# A nanobody against a winged helix-turn-helix regulator

A phenylalanine on a helix, with a tyrosine about one turn away, gave this site an aromatic patch amid several acidic side chains. The target was a winged helix-turn-helix transcriptional regulator from Carnobacteriaceae, possibly a single domain of it, and the binder was a nanobody.

Target sequence: MKHSHKLSDAIHILLYIEVFCEDKRITSTDIAESINTNPALVRQIMSQLKKANLIETKQGSAKPRLLKSSKDITLFDIFQAIHEESLLEIDKNTNKECPLGNTIQTVLTSTYREIENSAFNKMKEIFLIDLKNAIDKLI

Starting nanobody: QVQLVESGGGLVQAGDSLRLSCAASGRNLHFLIMGWFRQAPGKERERVASIKTVSGSTDYADSVKGRFTISRDNAKRTLYLQMNTLKPEDTAVYYCAAARGKNNWYWGQGTQVTVSS

Co-folded model of the target and the binder:
Amino acid sequence: MKHSHKLSDAIHILLYIEVFCEDKRITSTDIAESINTNPALVRQIMSQLKKANLIETKQGSAKPRLLKSSKDITLFDIFQAIHEESLLEIDKNTNKECPLGNTIQTVLTSTYREIENSAFNKMKEIFLIDLKNAIDKLI
Amino acid sequence: QVQLVESGGGLVQAGDSLRLSCAASGRNLHFLIMGWFRQAPGKERERVASIKTVSGSTDYADSVKGRFTISRDNAKRTLYLQMNTLKPEDTAVYYCAAARGKNNWYWGQGTQVTVSS
Repeated sequence: MKHSHKLSDAIHILLYIEVFCEDKRITSTDIAESINTNPALVRQIMSQLKKANLIETKQGSAKPRLLKSSKDITLFDIFQAIHEESLLEIDKNTNKECPLGNTIQTVLTSTYREIENSAFNKMKEIFLIDLKNAIDKLI
Repeated sequence: QVQLVESGGGLVQAGDSLRLSCAASGRNLHFLIMGWFRQAPGKERERVASIKTVSGSTDYADSVKGRFTISRDNAKRTLYLQMNTLKPEDTAVYYCAAARGKNNWYWGQGTQVTVSS
């Protein structure tokens, strides 16, 4: 079962930081409450976003901010920052003594690559500001 | 846990101005929309003005457009309503309101505004 909410959580963190950047304090507890997750996971993702130069943080302060304009951050930039390596994973444990089990991994490797490339190209077209504006319309 | 406290109400004459303030306190004050509502005796509560945090866009009831201005001071965590050219029909209890989400509003206790002719 694919479990990853990590991309969704990373997007949520970035939007929270941008929307509330003028407030006195933004803590990982605040963000975790909004996502409905634990603060340790939020801090883990924030560390990855910081290493990717998408946010800055200062020790002893709860004042994270974006390092790039939301007009310049793509969904693909965020995907890369959290170190998601693939969107689709092949079951590597198929029975190689069966004709179908022997060949399906090879066939699916090519097919999955084509699907992933299309998804990555689409992610490069979607910017954080687009998501911010969509949220504003729904409120 | 979240408290909204209105101030600045009172008795004034038609044509006067008043500025209402709403101080927010609590652990997490990250609201996506804030606004002012009012309720006159015997009438339903109505929205007067609102402001969205994301875009800063404002929205006003037709009866107050051009006379009332909503604003927010993020540093002081305070919401304002500047009410100019007040009329007797503006007489009401004014409520500060704030929401973190679409259907989850917090309300103040209200402040009385009375406009005499």

Nothing was measured in a laboratory; every structure and outcome came from computational prediction. Residues were numbered sequentially along each chain, without an antibody scheme.

At the start, the nanobody's CDR1 lay against the target's aromatic pair, Y16 and F20, while CDR2 reached toward target D136 and I139. Each variant was built from, and compared with, the best design so far, called the incumbent.

## G101->P + K102->R

In CDR3, G101 had no lasting target contact, and K102 only grazed target L138. With proline and arginine in their places, the modelled interface improved, and the variant became the incumbent. P101 rested on target F20, while R102 lay against target S34 and N36. Proline offers a nonpolar ring and restricts the backbone, which may have suited the aromatic patch, although neither replacement was tested alone.

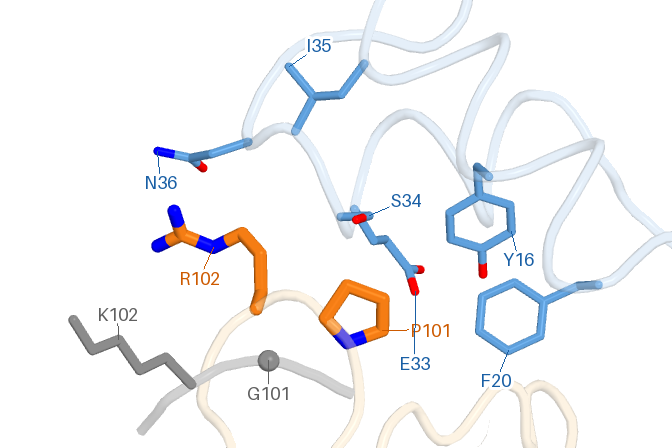
G101->P + K102->R near target F20, S34 and N36, with the old binder laid onto the new pose, old side chains gray, new ones orange and target residues blue. Each close-up shows one of several predicted models, with close polar atoms joined by dashes; a bond that most other predictions lack is treated as absent in the text.

## N28->Y + R102->M

N28 in CDR1 had hydrogen-bonded to target D30, and R102 had touched target S34 and N36. The pair of replacements was predicted to be strongly deleterious. The variant could not be placed reliably on the target. Both new side chains were greasier than the old, perhaps a poor match for these polar partners.

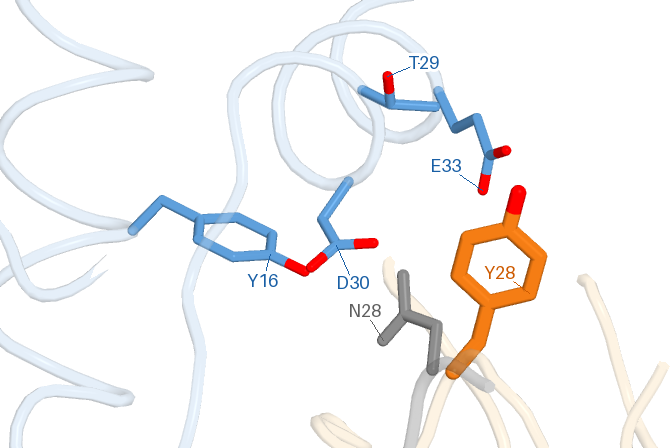
N28->Y near target Y16, D30 and E33, with the variant laid onto the earlier design's pose.

## F31->V

F31 in CDR1 only brushed target F20. With valine there, predicted binding was sharply reduced, and no dependable pose emerged. So faint a contact did not explain the loss; the large ring may instead have supported the shape of CDR1.

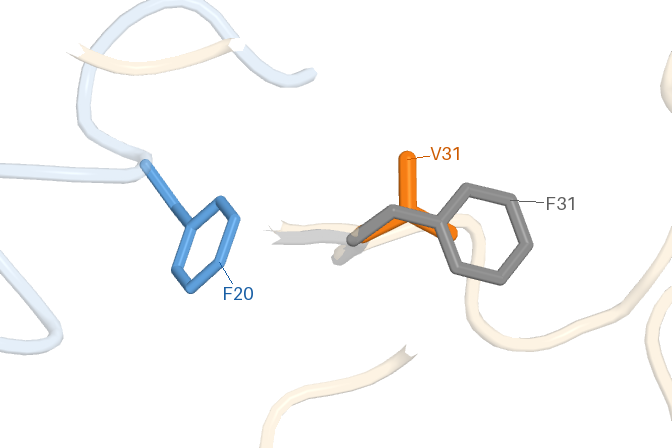
F31->V beside target F20.

## H30->I + P101->T

H30 in CDR1 had nestled among target Y16, F20, D23, I26 and D30, hydrogen-bonding to Y16 and the backbone of R25. P101 had leaned on target F20. The modelled interface deteriorated severely, leaving the binder's position uncertain. Isoleucine lacks histidine's flat ring and hydrogen-bonding nitrogens, a plausible cause, though losing the proline may also have counted.

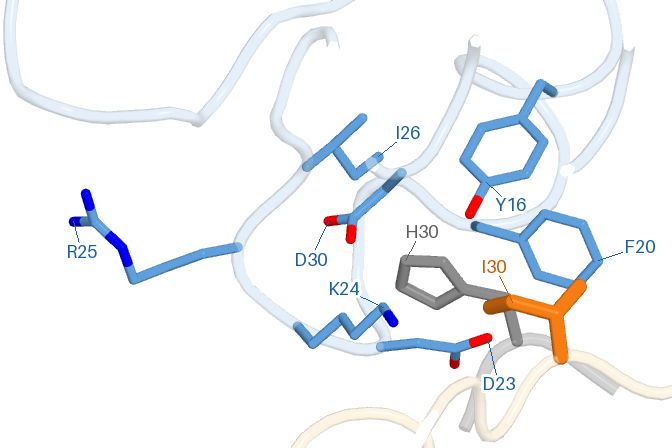
H30->I among target Y16, F20, D23, R25, I26 and D30.

## S55->N + R100->W

S55 in CDR2 had hydrogen-bonded to target D136 through backbone and side chain, and R100 in CDR3 had formed a salt bridge with target E33. Predicted binding was reduced. N55 kept only the side-chain bond, and W100 found no stable partner. Binder N28, P101 and R102 also lost their respective contacts with target D30, F20 and S34, suggesting that the disturbance had spread.

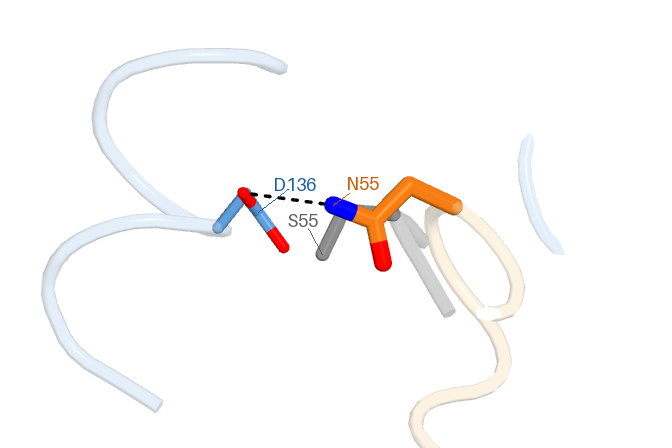
S55->N beside target D136.

## V54->I

V54 in CDR2 sat against target V19, K132 and D136. Isoleucine was predicted to be beneficial, and this variant took over as incumbent. I54 kept those neighbors and also reached target I135. Its extra carbon probably filled spare nonpolar space between the helices while preserving valine's branched shape.

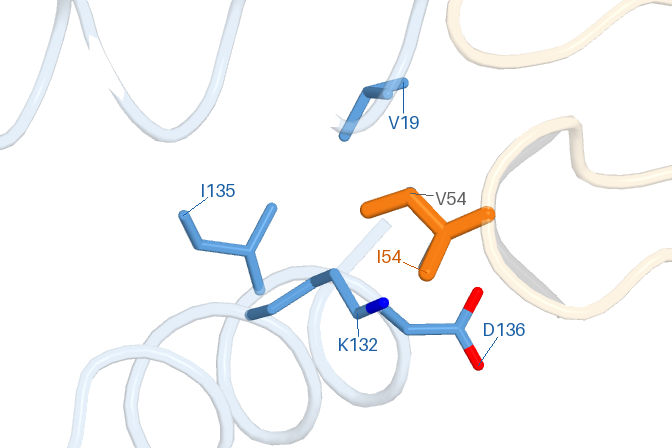
V54->I among target V19, K132, I135 and D136.

## R27->G + F31->P

R27 in CDR1 had formed salt bridges with target D30 and E33, while F31 skimmed target F20. Together, the replacements greatly reduced predicted binding. G27 had no persistent contact, and P31 still skimmed F20. The salt bridges were gone, but glycine and proline also alter backbone flexibility, so a reshaped CDR1 was another possible cause.

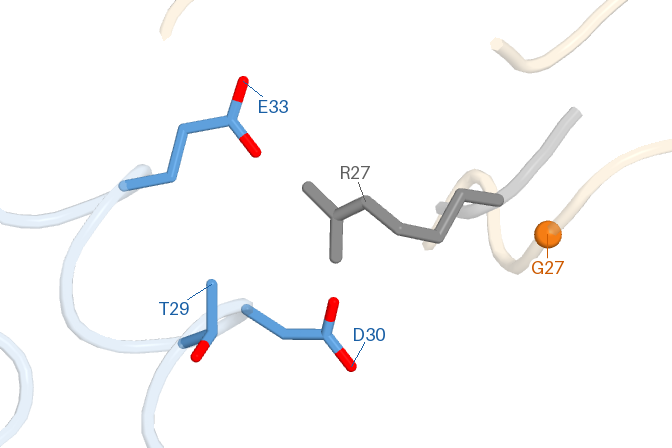
R27->G near target T29, D30 and E33.

## L32->I

L32 in CDR1 lay against target F20. Its isomer was predicted to be neutral, and the incumbent stayed. I32 touched both target F20 and I139, but the added contact brought no clear gain. Either aliphatic shape apparently fitted this nonpolar spot.

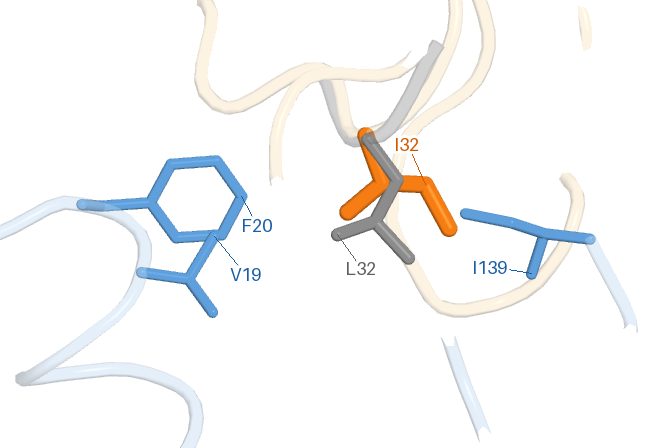
L32->I near target V19, F20 and I139.

## R27->S

Here R27, the partner of target D30 and E33, was replaced alone. Predicted binding was essentially unchanged, and the incumbent kept its arginine. S27 made no lasting contact, but binder R100 picked up a salt bridge to target E33, possibly compensating. The salt bridges of R27 were thus dispensable here, which shifted suspicion in R27->G + F31->P toward the proline or glycine's flexibility.

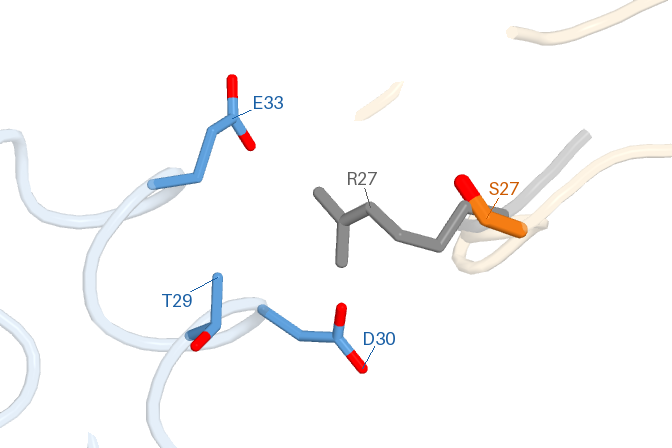
R27->S near target T29, D30 and E33.

## K52->S + P101->G

K52 in CDR2 had hydrogen-bonded to the backbone of target D136 and I139 and lain along I139. P101 by then touched both target Y16 and F20. The modelled interface deteriorated. S52 bonded only to D136, and G101 left the aromatic pair. Binder S55 lost its backbone bond, and R102 traded target S34 and N36 for the backbone of L138. New contacts from binder I54 to target I139 and binder R77 to target D23 did not make up the difference. Lysine's reach, proline's ring or both had probably mattered.

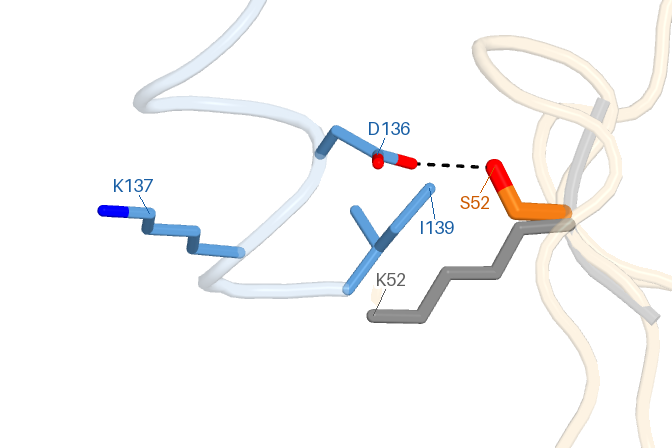
K52->S near target D136, K137 and I139.

## L32->Y

L32, still against target F20, was next exchanged for an aromatic residue. This was predicted to be highly deleterious, and no trustworthy pose was found. Since isoleucine had been tolerated, tyrosine was probably too bulky or too polar for the space.

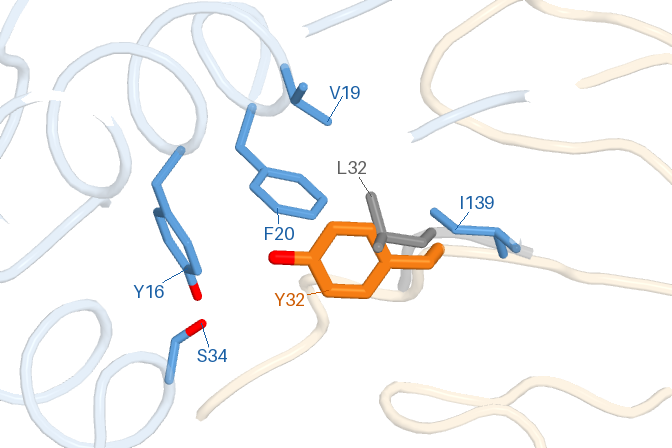
L32->Y near target Y16, V19, F20 and I139.

## H30->I + P101->T with I54 present

This pair returned on the newer incumbent, where H30 retained its hydrogen bonds and P101 touched target Y16 and F20. Predicted binding was again drastically reduced, with no reliable placement. The better packing in CDR2 evidently could not offset two changes at the aromatic patch.

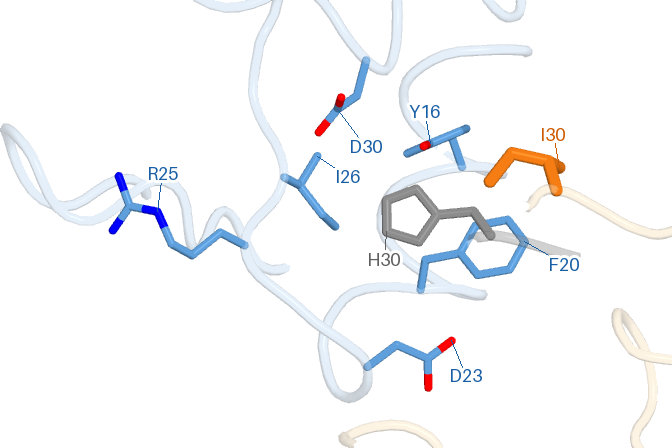
H30->I near target Y16, F20, D23, R25, I26 and D30.

## H30->L + R102->Q

H30 had bonded to target Y16 and the R25 backbone, and R102 had rested against target S34 and N36. The modelled interface deteriorated badly, and the pose became indeterminate. Leucine, like isoleucine, cannot hydrogen-bond through its side chain. A need for histidine fitted all the variants at position 30, although each carried a second replacement.

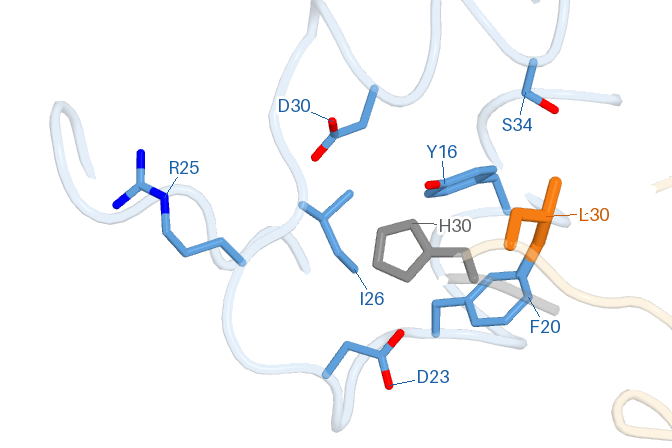
H30->L among target Y16, F20, D23, R25, I26 and D30.

## G56->N + N103->G

Neither G56 in CDR2 nor N103 in CDR3 had a regular target contact. Predicted binding was improved, making this variant the incumbent. The new residues also stayed clear of the target, while framework R77 gained a salt bridge to target D23. That bridge had also appeared in a poorer variant, so contacts did not fully explain the gain; altered loop conformations may have contributed.

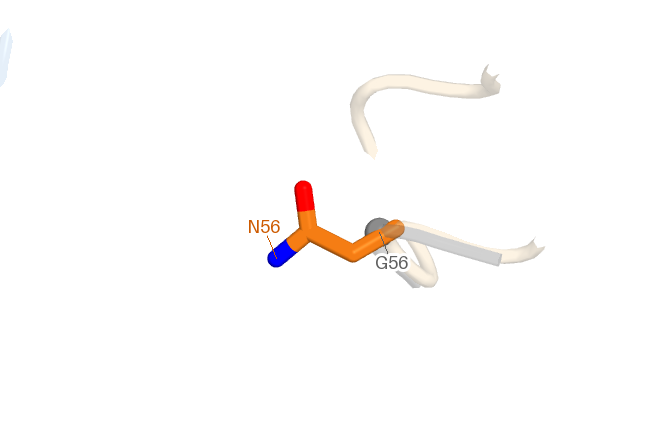
G56->N, with no target residue close enough to be drawn.

## F31->L + P101->N

F31 had only a glancing contact with target F20, whereas P101 lay against both Y16 and F20. The combination was predicted to be severely deleterious, and the complex could not be modelled with confidence. Leucine may have failed to support CDR1, or polar asparagine may have suited the aromatic patch poorly.

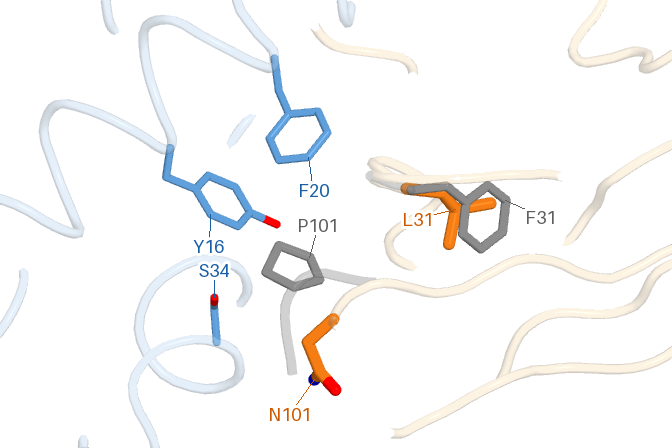
F31->L + P101->N near target Y16, F20 and S34, with the variant laid onto the earlier design's pose.

## R27->H + K52->F

R27 had a salt bridge to target E33, and K52 held the backbone of target D136 and I139. Predicted binding was much reduced. H27 merely grazed target D30, and F52 touched I139 without hydrogen bonding. Binder I54 lost target I135 and P101 lost target Y16, though R100 gained a bridge to E33. Because serine had been tolerated at 27, the loss of lysine's amino group seemed the likelier cause.

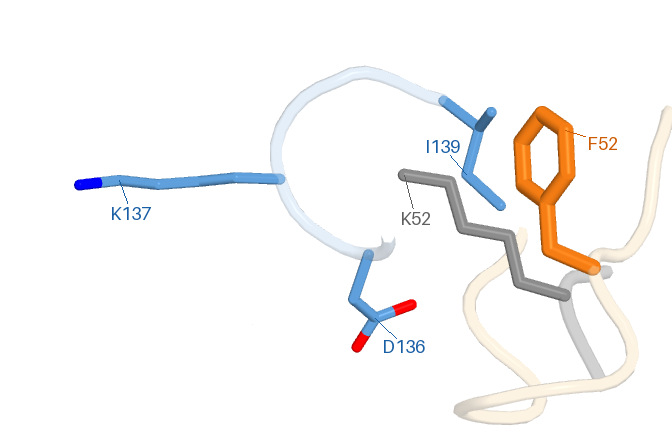
K52->F near target D136, K137 and I139.

## N28->R + K52->E

N28 by then only brushed target Y16, D30 and E33, while K52 kept its bonds to the target backbone. The modelled interface deteriorated steeply, with no credible pose. Glutamate would put negative charge beside target D136 and the nearby backbone carbonyls, a likely mismatch, although the bulkier R28 could have shared responsibility.

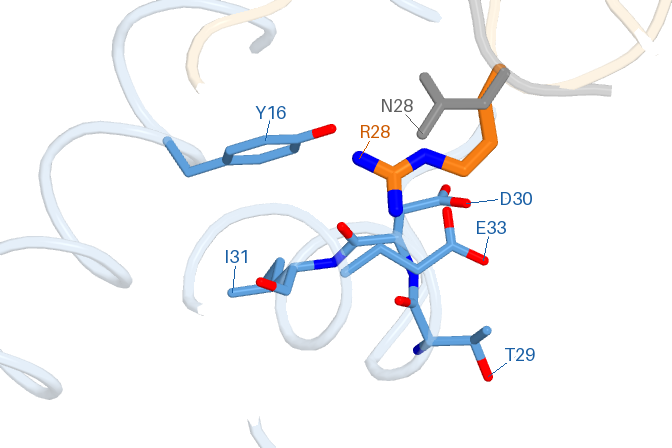
N28->R near target Y16, D30 and E33, with the variant laid onto the earlier design's pose.

## F31->I + S55->N

F31 lightly touched target F20, and S55 had its backbone and side-chain bonds to target D136. The replacements were predicted to be markedly deleterious. I31 still grazed F20, but N55 left D136 for target K132 and a hydrogen bond to N133. Binder T53 gained contact with target V19, and binder S57 bonded to D136. CDR2 appeared to have shifted, though losing the ring at 31 may have sufficed.

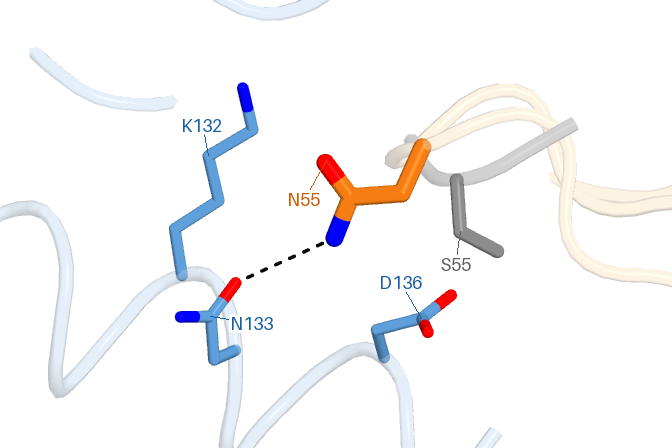
S55->N near target K132, N133 and D136.

## The final design

The overall best design carried V54->I + G56->N + G101->P + K102->R + N103->G. Its interface was confidently modelled, and its predicted binding was far better than that of the starting nanobody.

Final nanobody: QVQLVESGGGLVQAGDSLRLSCAASGRNLHFLIMGWFRQAPGKERERVASIKTISNSTDYADSVKGRFTISRDNAKRTLYLQMNTLKPEDTAVYYCAAARPRGNWYWGQGTQVTVSS

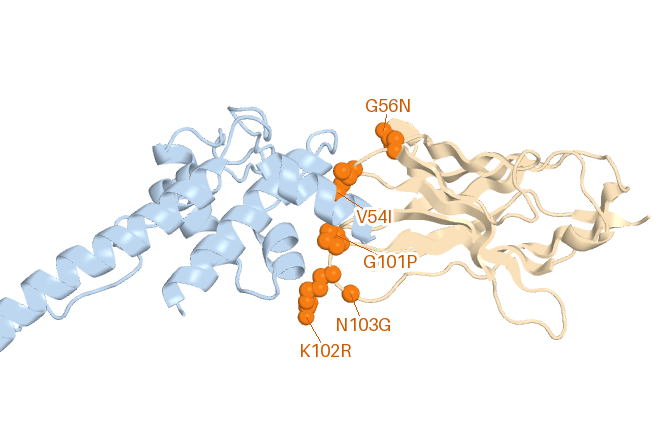
The whole final complex, with the target pale blue, the binder pale orange and side chains that differ from the start as orange spheres.

## What the predictions favored

Around target Y16 and F20, the predictions favored a hydrogen-bonding histidine at binder position 30, leucine or isoleucine at 32, and proline at 101. Phenylalanine at 31 was worth keeping despite its faint contact, since every variant lacking it fared much worse.

Toward the target's C-terminus, they favored a long hydrogen-bond donor, lysine, at binder position 52, nonpolar isoleucine at 54 against target V19 and I135, and small, polar serine at 55 beside target D136. Binder R102 against target S34 and N36, and R77 paired with target D23, completed the interface, while position 27 accepted serine. N56 and G103 were favored as a pair without touching the target.

The clearest things to avoid were valine at 31 and tyrosine at 32. Evidence from paired replacements also argued against aliphatic residues at 30, large ones at 28, asparagine at 55, and giving up K52, P101 or R102.